# Binder notes: the Trp93 face of a thioredoxin family protein

The binder covers a mixed patch of the target: the exposed side of a helix, part of a neighbouring strand, and a loop that presents a tryptophan. The target is a thioredoxin family protein from unclassified Methyloversatilis, and the sequence shown may be one domain of it. The binder is a minibinder of 69 residues. Structures and binding outcomes alike are computed from modelled interfaces, not measured, so whether any design really binds is unknown.

Target sequence: MAKEWTVFVLCAEWCGVCRAFQPACQSFVQANPEVGLYWIDIEDEADRLGSLEVETFPTIAIARGADPVFFGPMKPDMRQIESLMNARQDKAWCSEEGGQWVRALMEAFTRSDDGKC

Starting binder, the first template: SDDEVAEIVIKAVKELAKELNAEEFEEFKDGPDLYLFLIKTKDLLILIQYWIDDDGPEISINVEPLKRR

A model of the two together, with the target as the first chain:
């Protein structure tokens, strides 16, 4: 996988806020071919996610190359994600545990394109 | 103004980092409507998101304990 940026949107199908956010994610990916965006339903993918606990939807994970950049809840607004990517952030805006979750998401989903927008 | 509120928030977050004896403090700014702050102490990682949207300012604070060794 060679995308410069990878974004995981962790949601559930029953979350209306998440479903309302999905068109913005699709438009963003269409305009930004260097970004791989994955929409992950945590209930459908529970077997692949292990012990990941998500208390707030949406929860966003961002990686640049193989390196974690962000893990945590966000408002359902692509502007925050765009801001981090446009500033070319190399810093991990997450705990060590959050960074490990970003890496786990990369391993679980980017090899098969499952959930890719 | 939104700039004035943001300056108050930035100052308060910097004072908080000092009071917590932060080992690392990082600030990200994208215009007047998005700020991220990372405060790392011996025991805690604190991520603060400050955002201004059409409904006004919002702040989100996430606190995670660092693992004790």
């Amino acid at each position: 996988m060679a995308k410069e940026w990878t974004v995981f949107v962790l949601c559930a199908e029953w979350c209306g806020v998440c479903r309302a956010f999905q068109p913005a994610c699709q438009s963003f990916v269409q305009a930004n071919p260097e970004v791989g965006l994955y929409w992950i339903d945590i209930e459908d993918e529970a077997d692949r996610l292990g012990s990941l606990e998500v208390e707030t939807f949406p929860t966003i994970a961002i990686a640049r190359g193989a390196d974690p950049v962000f893990f945590g809840p966000m408002k359902p607004d692509m502007r925050q994600i765009e801001s981090l990517m446009n500033a070319r952030q190399d810093k991990a805006w997450c705990s060590e545990e959050g960074g490990q979750w970003v890496r786990a998401l990369m391993e679980a989903f980017t090899r098969s394109d499952d959930g890719k927008c | 103004s939104d700039d004035e509120v943001a300056e108050i928030v930035i100052k308060a977050v910097k004072e908080l980092a000092k009071e917590l004896n932060a080992e690392e403090f990082e600030e990200f700014k994208d215009g007047p409507d998005l700020y991220l702050f990372l405060i790392k102490t011996k025991d805690l990682l604190i991520l603060i998101q400050y955002w201004i949207d059409d409904d006004g300012p919002e702040i989100s604070i996430n606190v995670e304990p660092l693992k004790r060794r």

On the target, Arg79, Gln80, Ser83, Leu84 and Ala87 line the helix, Phe70 and Pro73 lie in the strand, and Lys75, Lys91, Trp93, Cys94 and Ser95 sit in loops. The binder meets them mostly with its strands. In strand 1, Glu26 forms a salt bridge with Lys91, Phe28 packs against the helix and Trp93, and Asp30 hydrogen-bonds to Ser83. In strand 2, Leu34, Leu36 and Leu38 reach Gln80, Leu84 and Trp93. In strand 3, Leu45 touches Cys94 and Ser95, Leu47 meets Phe70, and Gln49 hydrogen-bonds to the backbone of Pro73. Each candidate below is compared with the template of the moment.

Candidate 1. Annotation for F28Y (strand 1), L36V (strand 2) and L45P (strand 3): predicted affinity-reducing, and the template stays. In the template, Phe28 packs on Ser83, Leu84, Ala87, Gln89 and Trp93, Leu36 on Leu84 and Trp93, and Leu45 on Cys94 and Ser95. The model finds no reliable placement for the three replacements. Proline lacks the backbone hydrogen that strands use for pairing, so L45P may be disruptive, but the mutations are not separated.

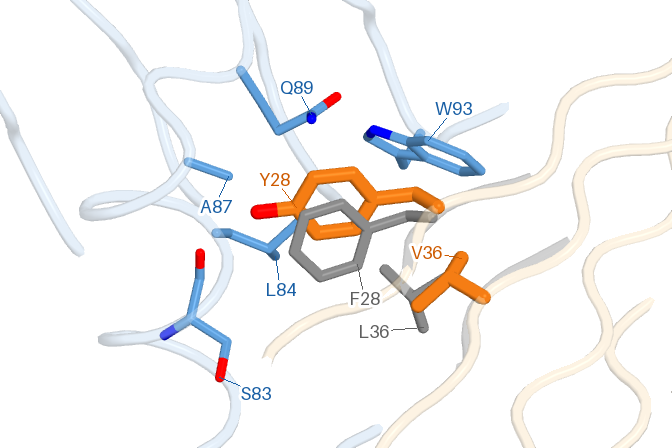
F28Y and L36V on the binder, with target Ser83, Leu84, Ala87, Gln89 and Trp93; old side chains are gray, new ones orange and target residues blue. The close-ups each come from a single predicted structure, whose polar contacts are dashed; the text counts only contacts that most of the models share.

Candidate 2. The interaction made by the L38F variant, mutated in strand 2, is predicted to gain a great deal of strength over the template, and L38F is carried forward. Leu38 packs only on Trp93; Phe38 packs on Leu84, Ala87, Arg88 and Trp93. The pose shifts too: Glu26 trades its salt bridge with Lys91 for one with Arg88, Phe28 gains Asn86 but loses Leu84, and Leu36 gains Ser83. The larger, aromatic side chain probably fills this mostly nonpolar site better.

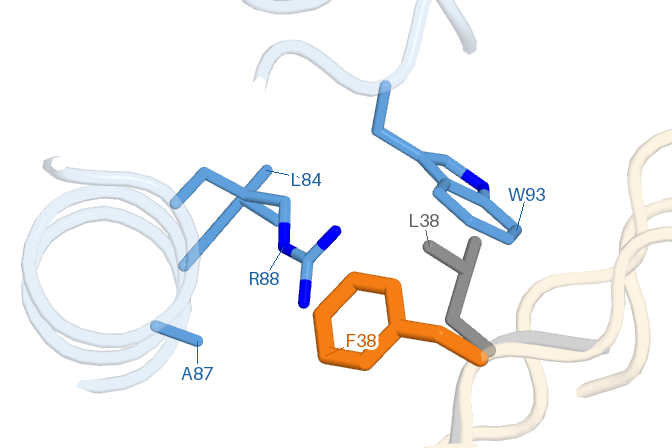
L38F on the binder, with target Leu84, Ala87, Arg88 and Trp93.

Candidate 3. The predicted outcome of D33E (a loop), F38D (strand 2) and N62F (strand 4) is a large loss of binding to the target; the template stays. Asp33 has a salt bridge with Arg79, which Glu33 hardly reaches. Asp38 makes a salt bridge with Arg88 but keeps only Trp93 of the packing Phe38 had. Phe62 packs on Gly72 and Pro73, where Asn62 had little contact. One likely cost is placing a small charged group where a large nonpolar one sat, though the three mutations arrive together.

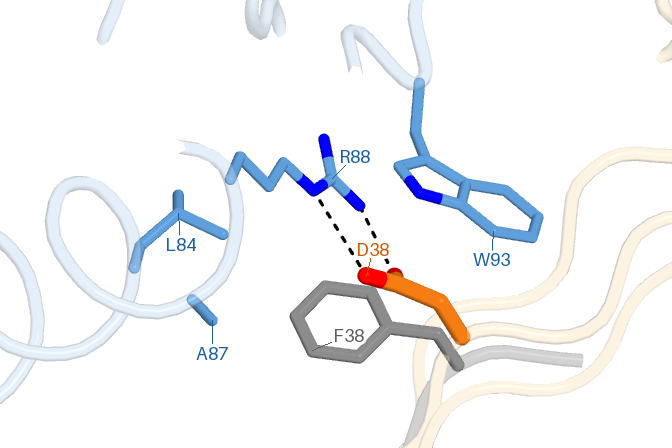
F38D on the binder, with target Leu84, Ala87, Arg88 and Trp93.

Candidate 4. Following F28Y (strand 1) and Q49F (strand 3), the complex with the target is predicted to be more stable, and both mutations join the template. Tyr28 keeps the packing of Phe28 on Ser83, Asn86 and Ala87. Gln49 makes only slight contact with Met74 and Gln80, while Phe49 packs on both, and Asn62 now hydrogen-bonds to the backbone of Pro73. The added nonpolar surface at position 49 is a plausible contributor, but the pair is not tested apart.

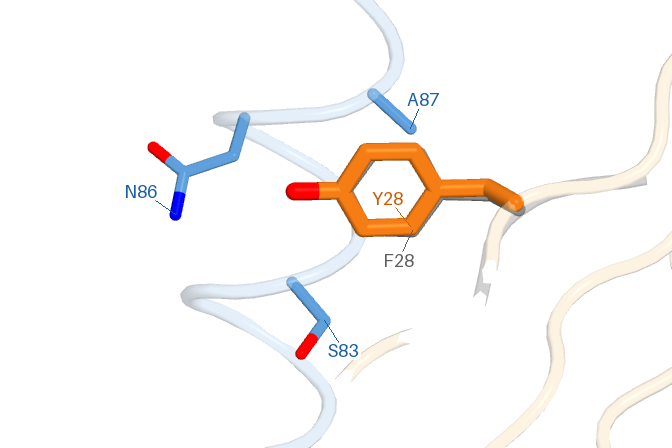
F28Y on the binder, with target Ser83, Asn86 and Ala87.

Candidate 5. F38Y on the binder, in strand 2: predicted binding well down vs. the template, which stays. Phe38 packs on Leu84, Ala87, Arg88 and Trp93; Tyr38 packs on Lys91 and Trp93 instead. The pose shifts, and Asp30 loses both its salt bridge and its backbone hydrogen bond to Arg79. Tyrosine is still aromatic, so the added polar hydroxyl is the likely problem beside Leu84 and Ala87.

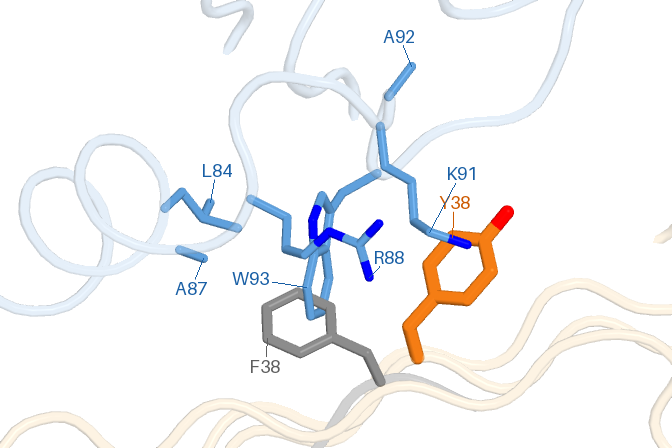
F38Y on the binder, with target Leu84, Ala87, Arg88, Lys91, Ala92 and Trp93.

Candidate 6. What L36K, I39L (both strand 2) and L47N (strand 3) do to binding is, by prediction, weaken it greatly; the template stays. Leu36 packs on Ser83 and Leu84, Leu47 on Phe70 and Trp93, and Ile39 has only slight contact with Trp93. None of the new side chains can be placed dependably. Putting a charge at 36 and a polar amide at 47 probably costs nonpolar packing, but the shares are unknown.

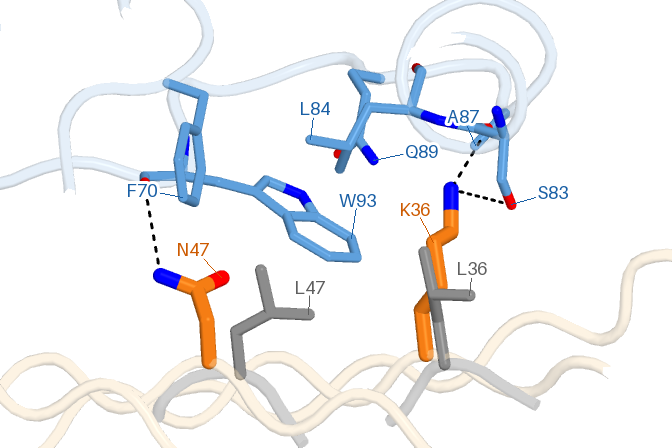
L36K and L47N on the binder, with target Phe70, Ser83, Leu84, Ala87, Gln89 and Trp93.

Candidate 7. Annotation for L66D, in the loop near the binder's end: predicted affinity-neutral, so the template stays. Leu66 shares a backbone-to-backbone hydrogen bond with Glu96, and Asp66 keeps no lasting contact. Arg68 also loses its packing and salt bridge with Glu97. The flat result suggests that these contacts at the edge contribute little to the predicted binding.

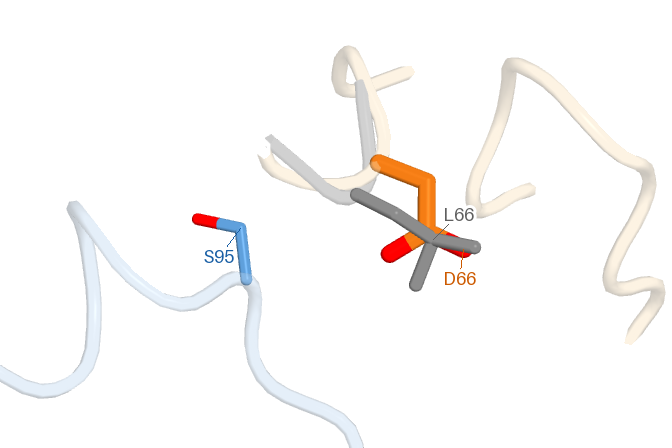
L66D on the binder, with target Ser95.

Candidate 8. The interaction made by the L47A, F49L (both strand 3) and P65V (strand 4) variant is predicted to lose strength against the template, which stays. Ala47 gives up Phe70 and keeps only a slight touch on Trp93. Leu49 holds Gln80 but not Met74, and Val65 loses the faint contact Pro65 had with Ser95. Elsewhere, Glu58 gains a salt bridge with Lys75, while Glu64 comes near the like-charged Glu97. Smaller side chains at 47 and 49 probably bury less surface, though neither is tested alone.

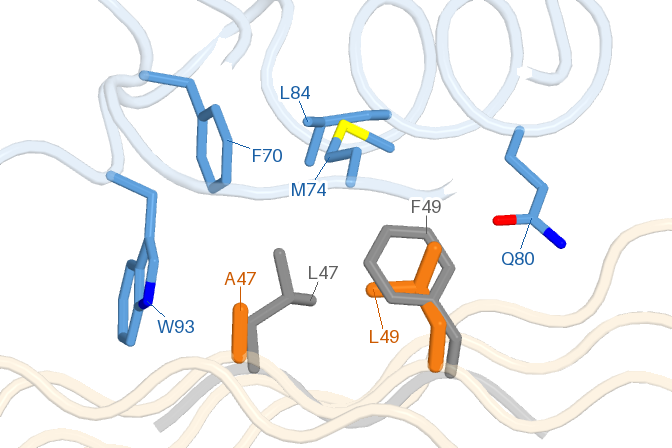
F49L and L47A on the binder, with target Phe70, Met74, Gln80, Leu84 and Trp93.

Candidate 9. The predicted outcome of E26D, in strand 1, is a large loss of binding to the target; the template stays. Glu26 has a salt bridge with Arg88. Asp26 keeps it and adds another with Lys91, yet the pose shifts: Tyr28 loses its packing on Ser83, and Asp30 loses both bonds to Arg79. Charge is unchanged, so the shorter side chain is the likely cause, perhaps by drawing the strand out of place.

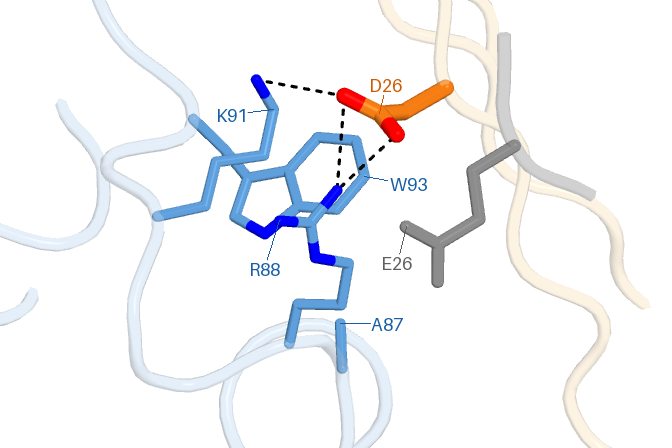
E26D on the binder, with target Ala87, Arg88, Lys91 and Trp93.

Candidate 10. Following L45S (strand 3), E64K (strand 4) and R68K (the end loop), the complex with the target is predicted to be equally stable, and the template stays. Leu45 packs on Trp93, Cys94 and Ser95; Ser45 hydrogen-bonds to Trp93 instead. Lys64 hydrogen-bonds to the backbone of Phe71, where Glu64 has only slight contacts. Lys68 loses the salt bridge Arg68 makes with Glu97, and the hydrogen bonds of Asn62 and Leu66 go too. New polar contacts may offset the lost ones.

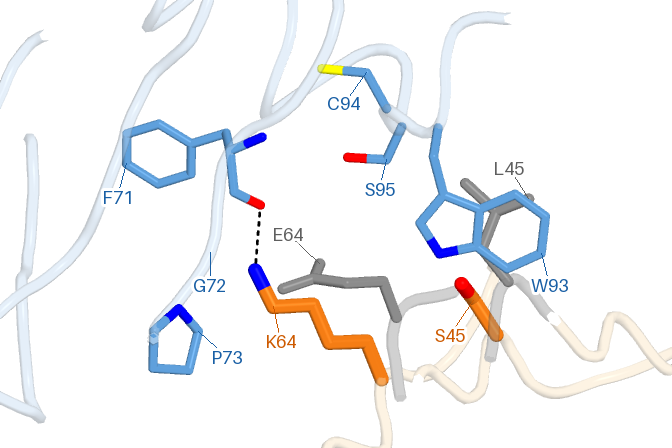
L45S and E64K on the binder, with target Phe71, Gly72, Pro73, Trp93, Cys94 and Ser95.

Candidate 11. Y50H (strand 3) and E64N (strand 4) on the binder: predicted binding flat vs. the template, which stays. Position 50 has no lasting target contact with either residue. Asn64 keeps the slight contacts of Glu64 with Phe71 and Ser95, so the negative charge there seems to matter little. The hydrogen bonds of Asn62 to Pro73 and Leu66 to Glu96 disappear without a predicted penalty.

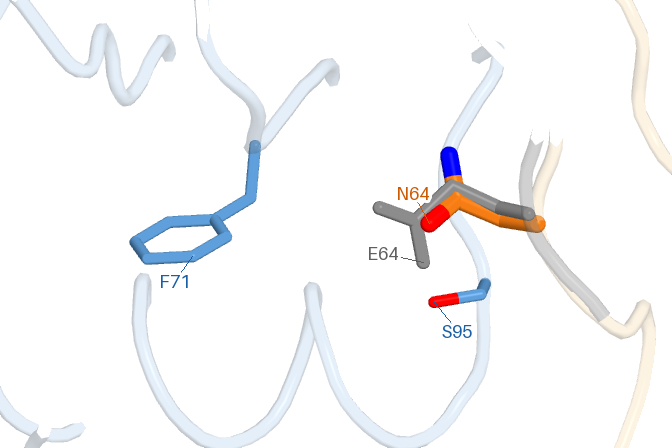
E64N on the binder, with target Phe71 and Ser95.

Candidate 12. What F25L, E27I (both strand 1) and V63I (strand 4) do to binding is, by prediction, strengthen it, and all three enter the template. None of these positions has a lasting target contact before or after, so the contacts do not explain the gain. An effect within the binder itself is possible, but nothing here shows which mutation matters.

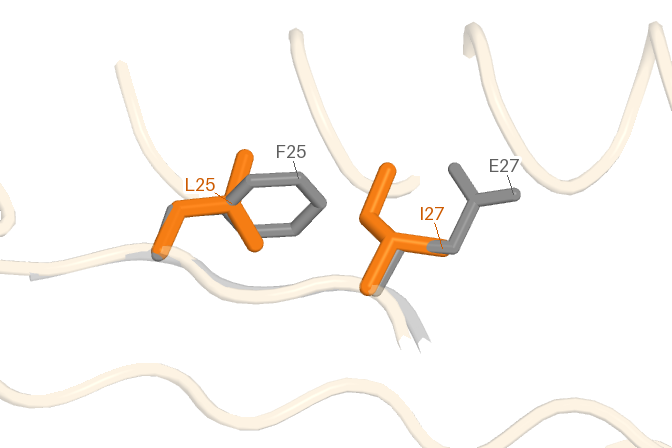
F25L and E27I on the binder, with no target residue close enough to be drawn.

Candidate 13. Annotation for Y28M (strand 1), L36N (strand 2) and F49L (strand 3): predicted strongly affinity-reducing, and the template stays. Tyr28 packs on Ser83, Asn86 and Ala87, Leu36 on Ser83 and Leu84, and Phe49 on Met74 and Gln80. The new side chains have no trustworthy modelled position. Losing two aromatic rings and one nonpolar side chain together probably weakens the packing, but the blame cannot be divided.

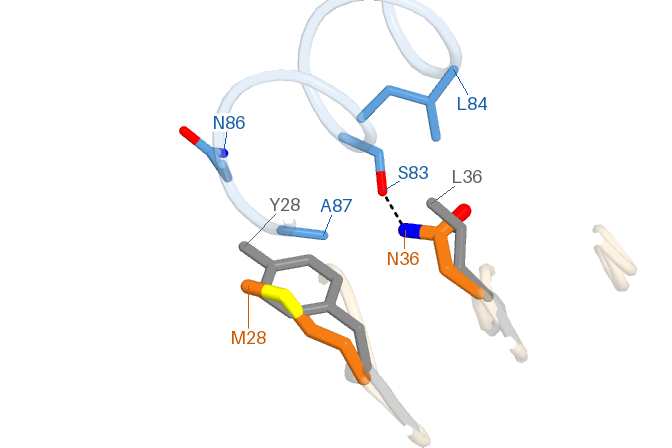
Y28M and L36N on the binder, with target Ser83, Leu84, Asn86 and Ala87.

Candidate 14. The interaction made by the L36A, F38A (both strand 2) and E64N (strand 4) variant is predicted to lose much strength against the template, which stays. Leu36 packs on Ser83 and Leu84, and Phe38 on Leu84, Ala87, Arg88 and Trp93. The model cannot settle where the replacements sit. Alanine is too small to fill the same space, a likely reason for the drop, and E64N was tolerated in candidate 11.

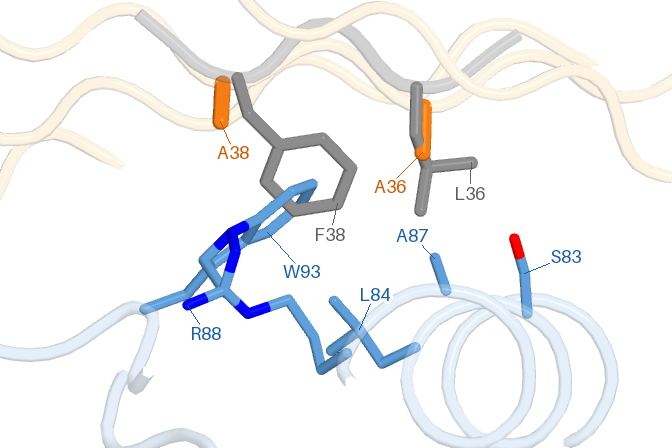
F38A and L36A on the binder, with target Ser83, Leu84, Ala87, Arg88 and Trp93.

Candidate 15. The predicted outcome of L34R (strand 2), L45N (strand 3) and N62F (strand 4) is a loss of binding to the target; the template stays. Leu34 packs on Arg79 and Gln80, whereas Arg34 sets a like charge near Arg79. Asn45 keeps Trp93 but leaves Cys94 and Ser95. Phe62 swaps a hydrogen bond to the backbone of Pro73 for packing on Pro73 and Met74. Asp30 also loses its bonds to Arg79. Repulsion between the two arginines is a likely part of the cost.

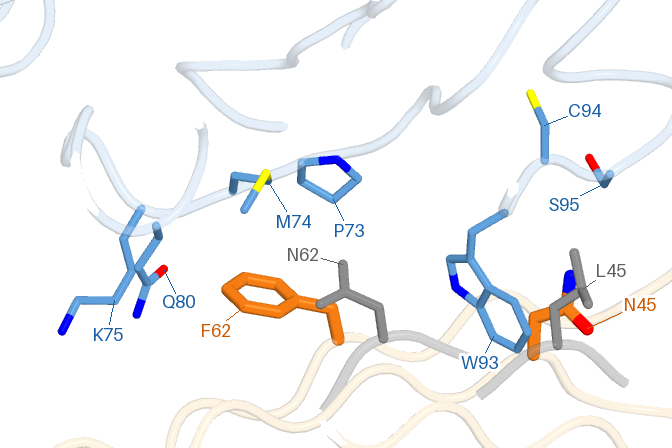
L45N and N62F on the binder, with target Pro73, Met74, Lys75, Gln80, Trp93, Cys94 and Ser95.

Candidate 16. Following L45A, F49M (both strand 3) and N62Q (strand 4), the complex with the target is predicted to be much less stable, and the template stays. Ala45 keeps Trp93 but loses Cys94 and Ser95. Met49 packs on Met74 and Gln80 as Phe49 does, and Gln62 keeps the hydrogen bond to the backbone of Pro73. Ser45 gives up the same packing in candidate 10 without a predicted cost, so the contacts do not explain the size of this drop.

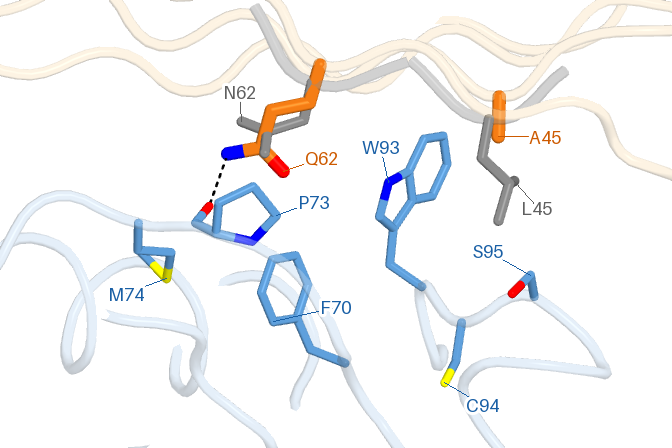
L45A and N62Q on the binder, with target Phe70, Pro73, Met74, Trp93, Cys94 and Ser95.

Candidate 17. K29Y (strand 1), F38L (strand 2) and F49N (strand 3) on the binder: predicted binding far down vs. the template, which stays. Tyr29 adds only slight contact with Gln80 and Ser83. Leu38 packs on Phe70 and Trp93, losing Leu84, Ala87 and Arg88. Asn49 hydrogen-bonds to the backbone of Pro73 in place of Phe49's packing on Met74 and Gln80. The pose shifts, and Glu26 loses Arg88. Losing aromatic bulk at 38 is a likely contributor, in line with candidate 2.

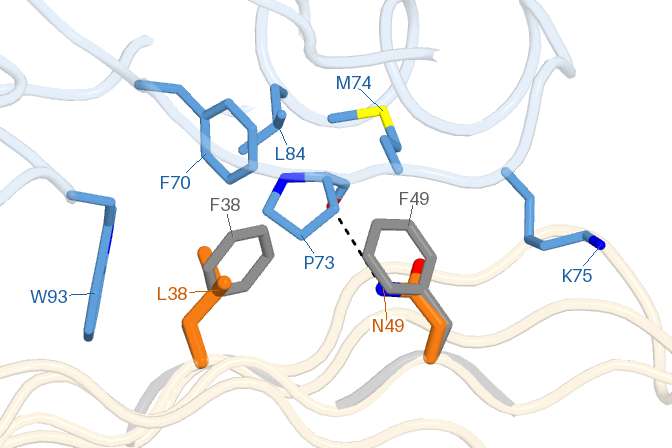
F38L and F49N on the binder, with target Phe70, Pro73, Met74, Lys75, Leu84 and Trp93.

Candidate 18. What V5D (helix 1) and S60L (strand 4) do to binding is, by prediction, leave it as is, so the template stays. Position 5 has no lasting target contact with either residue. Leu60 packs on Met74, which Ser60 does not reach, while Phe49 loses Gln80. One nonpolar contact may simply replace another.

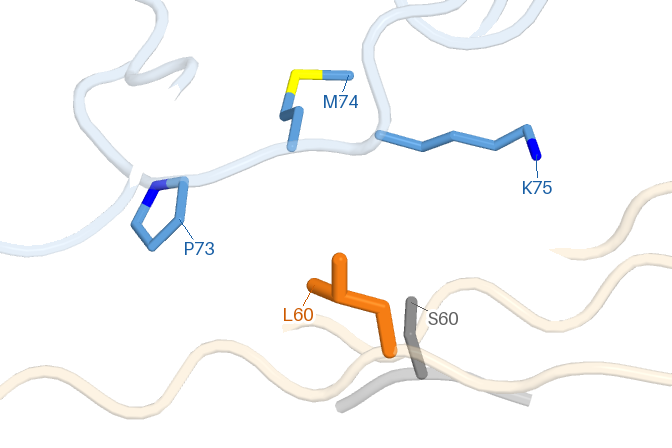
S60L on the binder, with target Pro73, Met74 and Lys75.

The overall best is candidate 12, predicted to bind far better than the starting design. It carries F25L, E27I, F28Y, L38F, Q49F and V63I.

Final binder: SDDEVAEIVIKAVKELAKELNAEELEIYKDGPDLYLFFIKTKDLLILIFYWIDDDGPEISINIEPLKRR

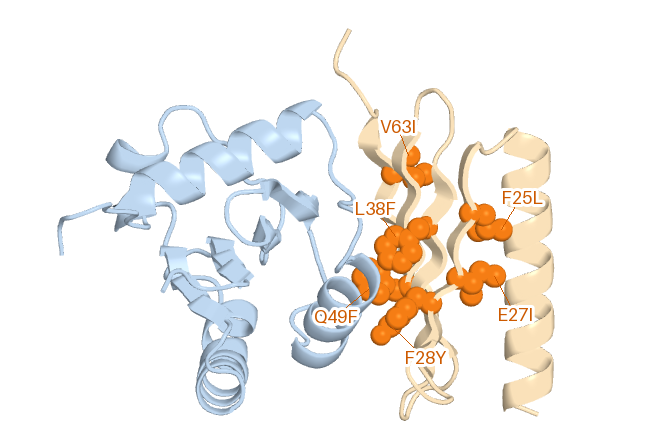
The whole final complex, with the target in pale blue, the binder in pale orange and the side chains that differ from the start as orange spheres.

**What this target wants from a binder**

The predictions most clearly favor phenylalanine at binder position 38, against Leu84, Ala87, Arg88 and Trp93. Leucine is weaker there in the first comparison and tyrosine weaker on its own; aspartate and alanine also fail, though in combinations. Position 26 favors glutamate, paired with Arg88: the shorter aspartate loses heavily as a single mutation.

Other preferences are less certain because mutations came together. Leucine at 36 is best kept, since valine, lysine, asparagine and alanine all appear in losing candidates. Leucine at 47, facing Phe70, looks similar. Phenylalanine at 49 suits Met74 and Gln80, and leucine, methionine and asparagine there all accompany losses. Tyrosine at 28 is compatible with the best design, but its own share is unknown. Position 34 favors a nonpolar side chain and probably not a positive one beside Arg79. Asp30 is never mutated, but its bonds to Arg79 vanish in several losing candidates, so they seem worth preserving.

Position 45 is harder to read: serine is tolerated, while proline, asparagine and alanine appear in losses. The contacts of 64, 66 and 68 near Phe71, Ser95, Glu96 and Glu97 look dispensable in the predictions. The main things to avoid are polar or undersized side chains in the nonpolar centre, and new positive charge near Arg79.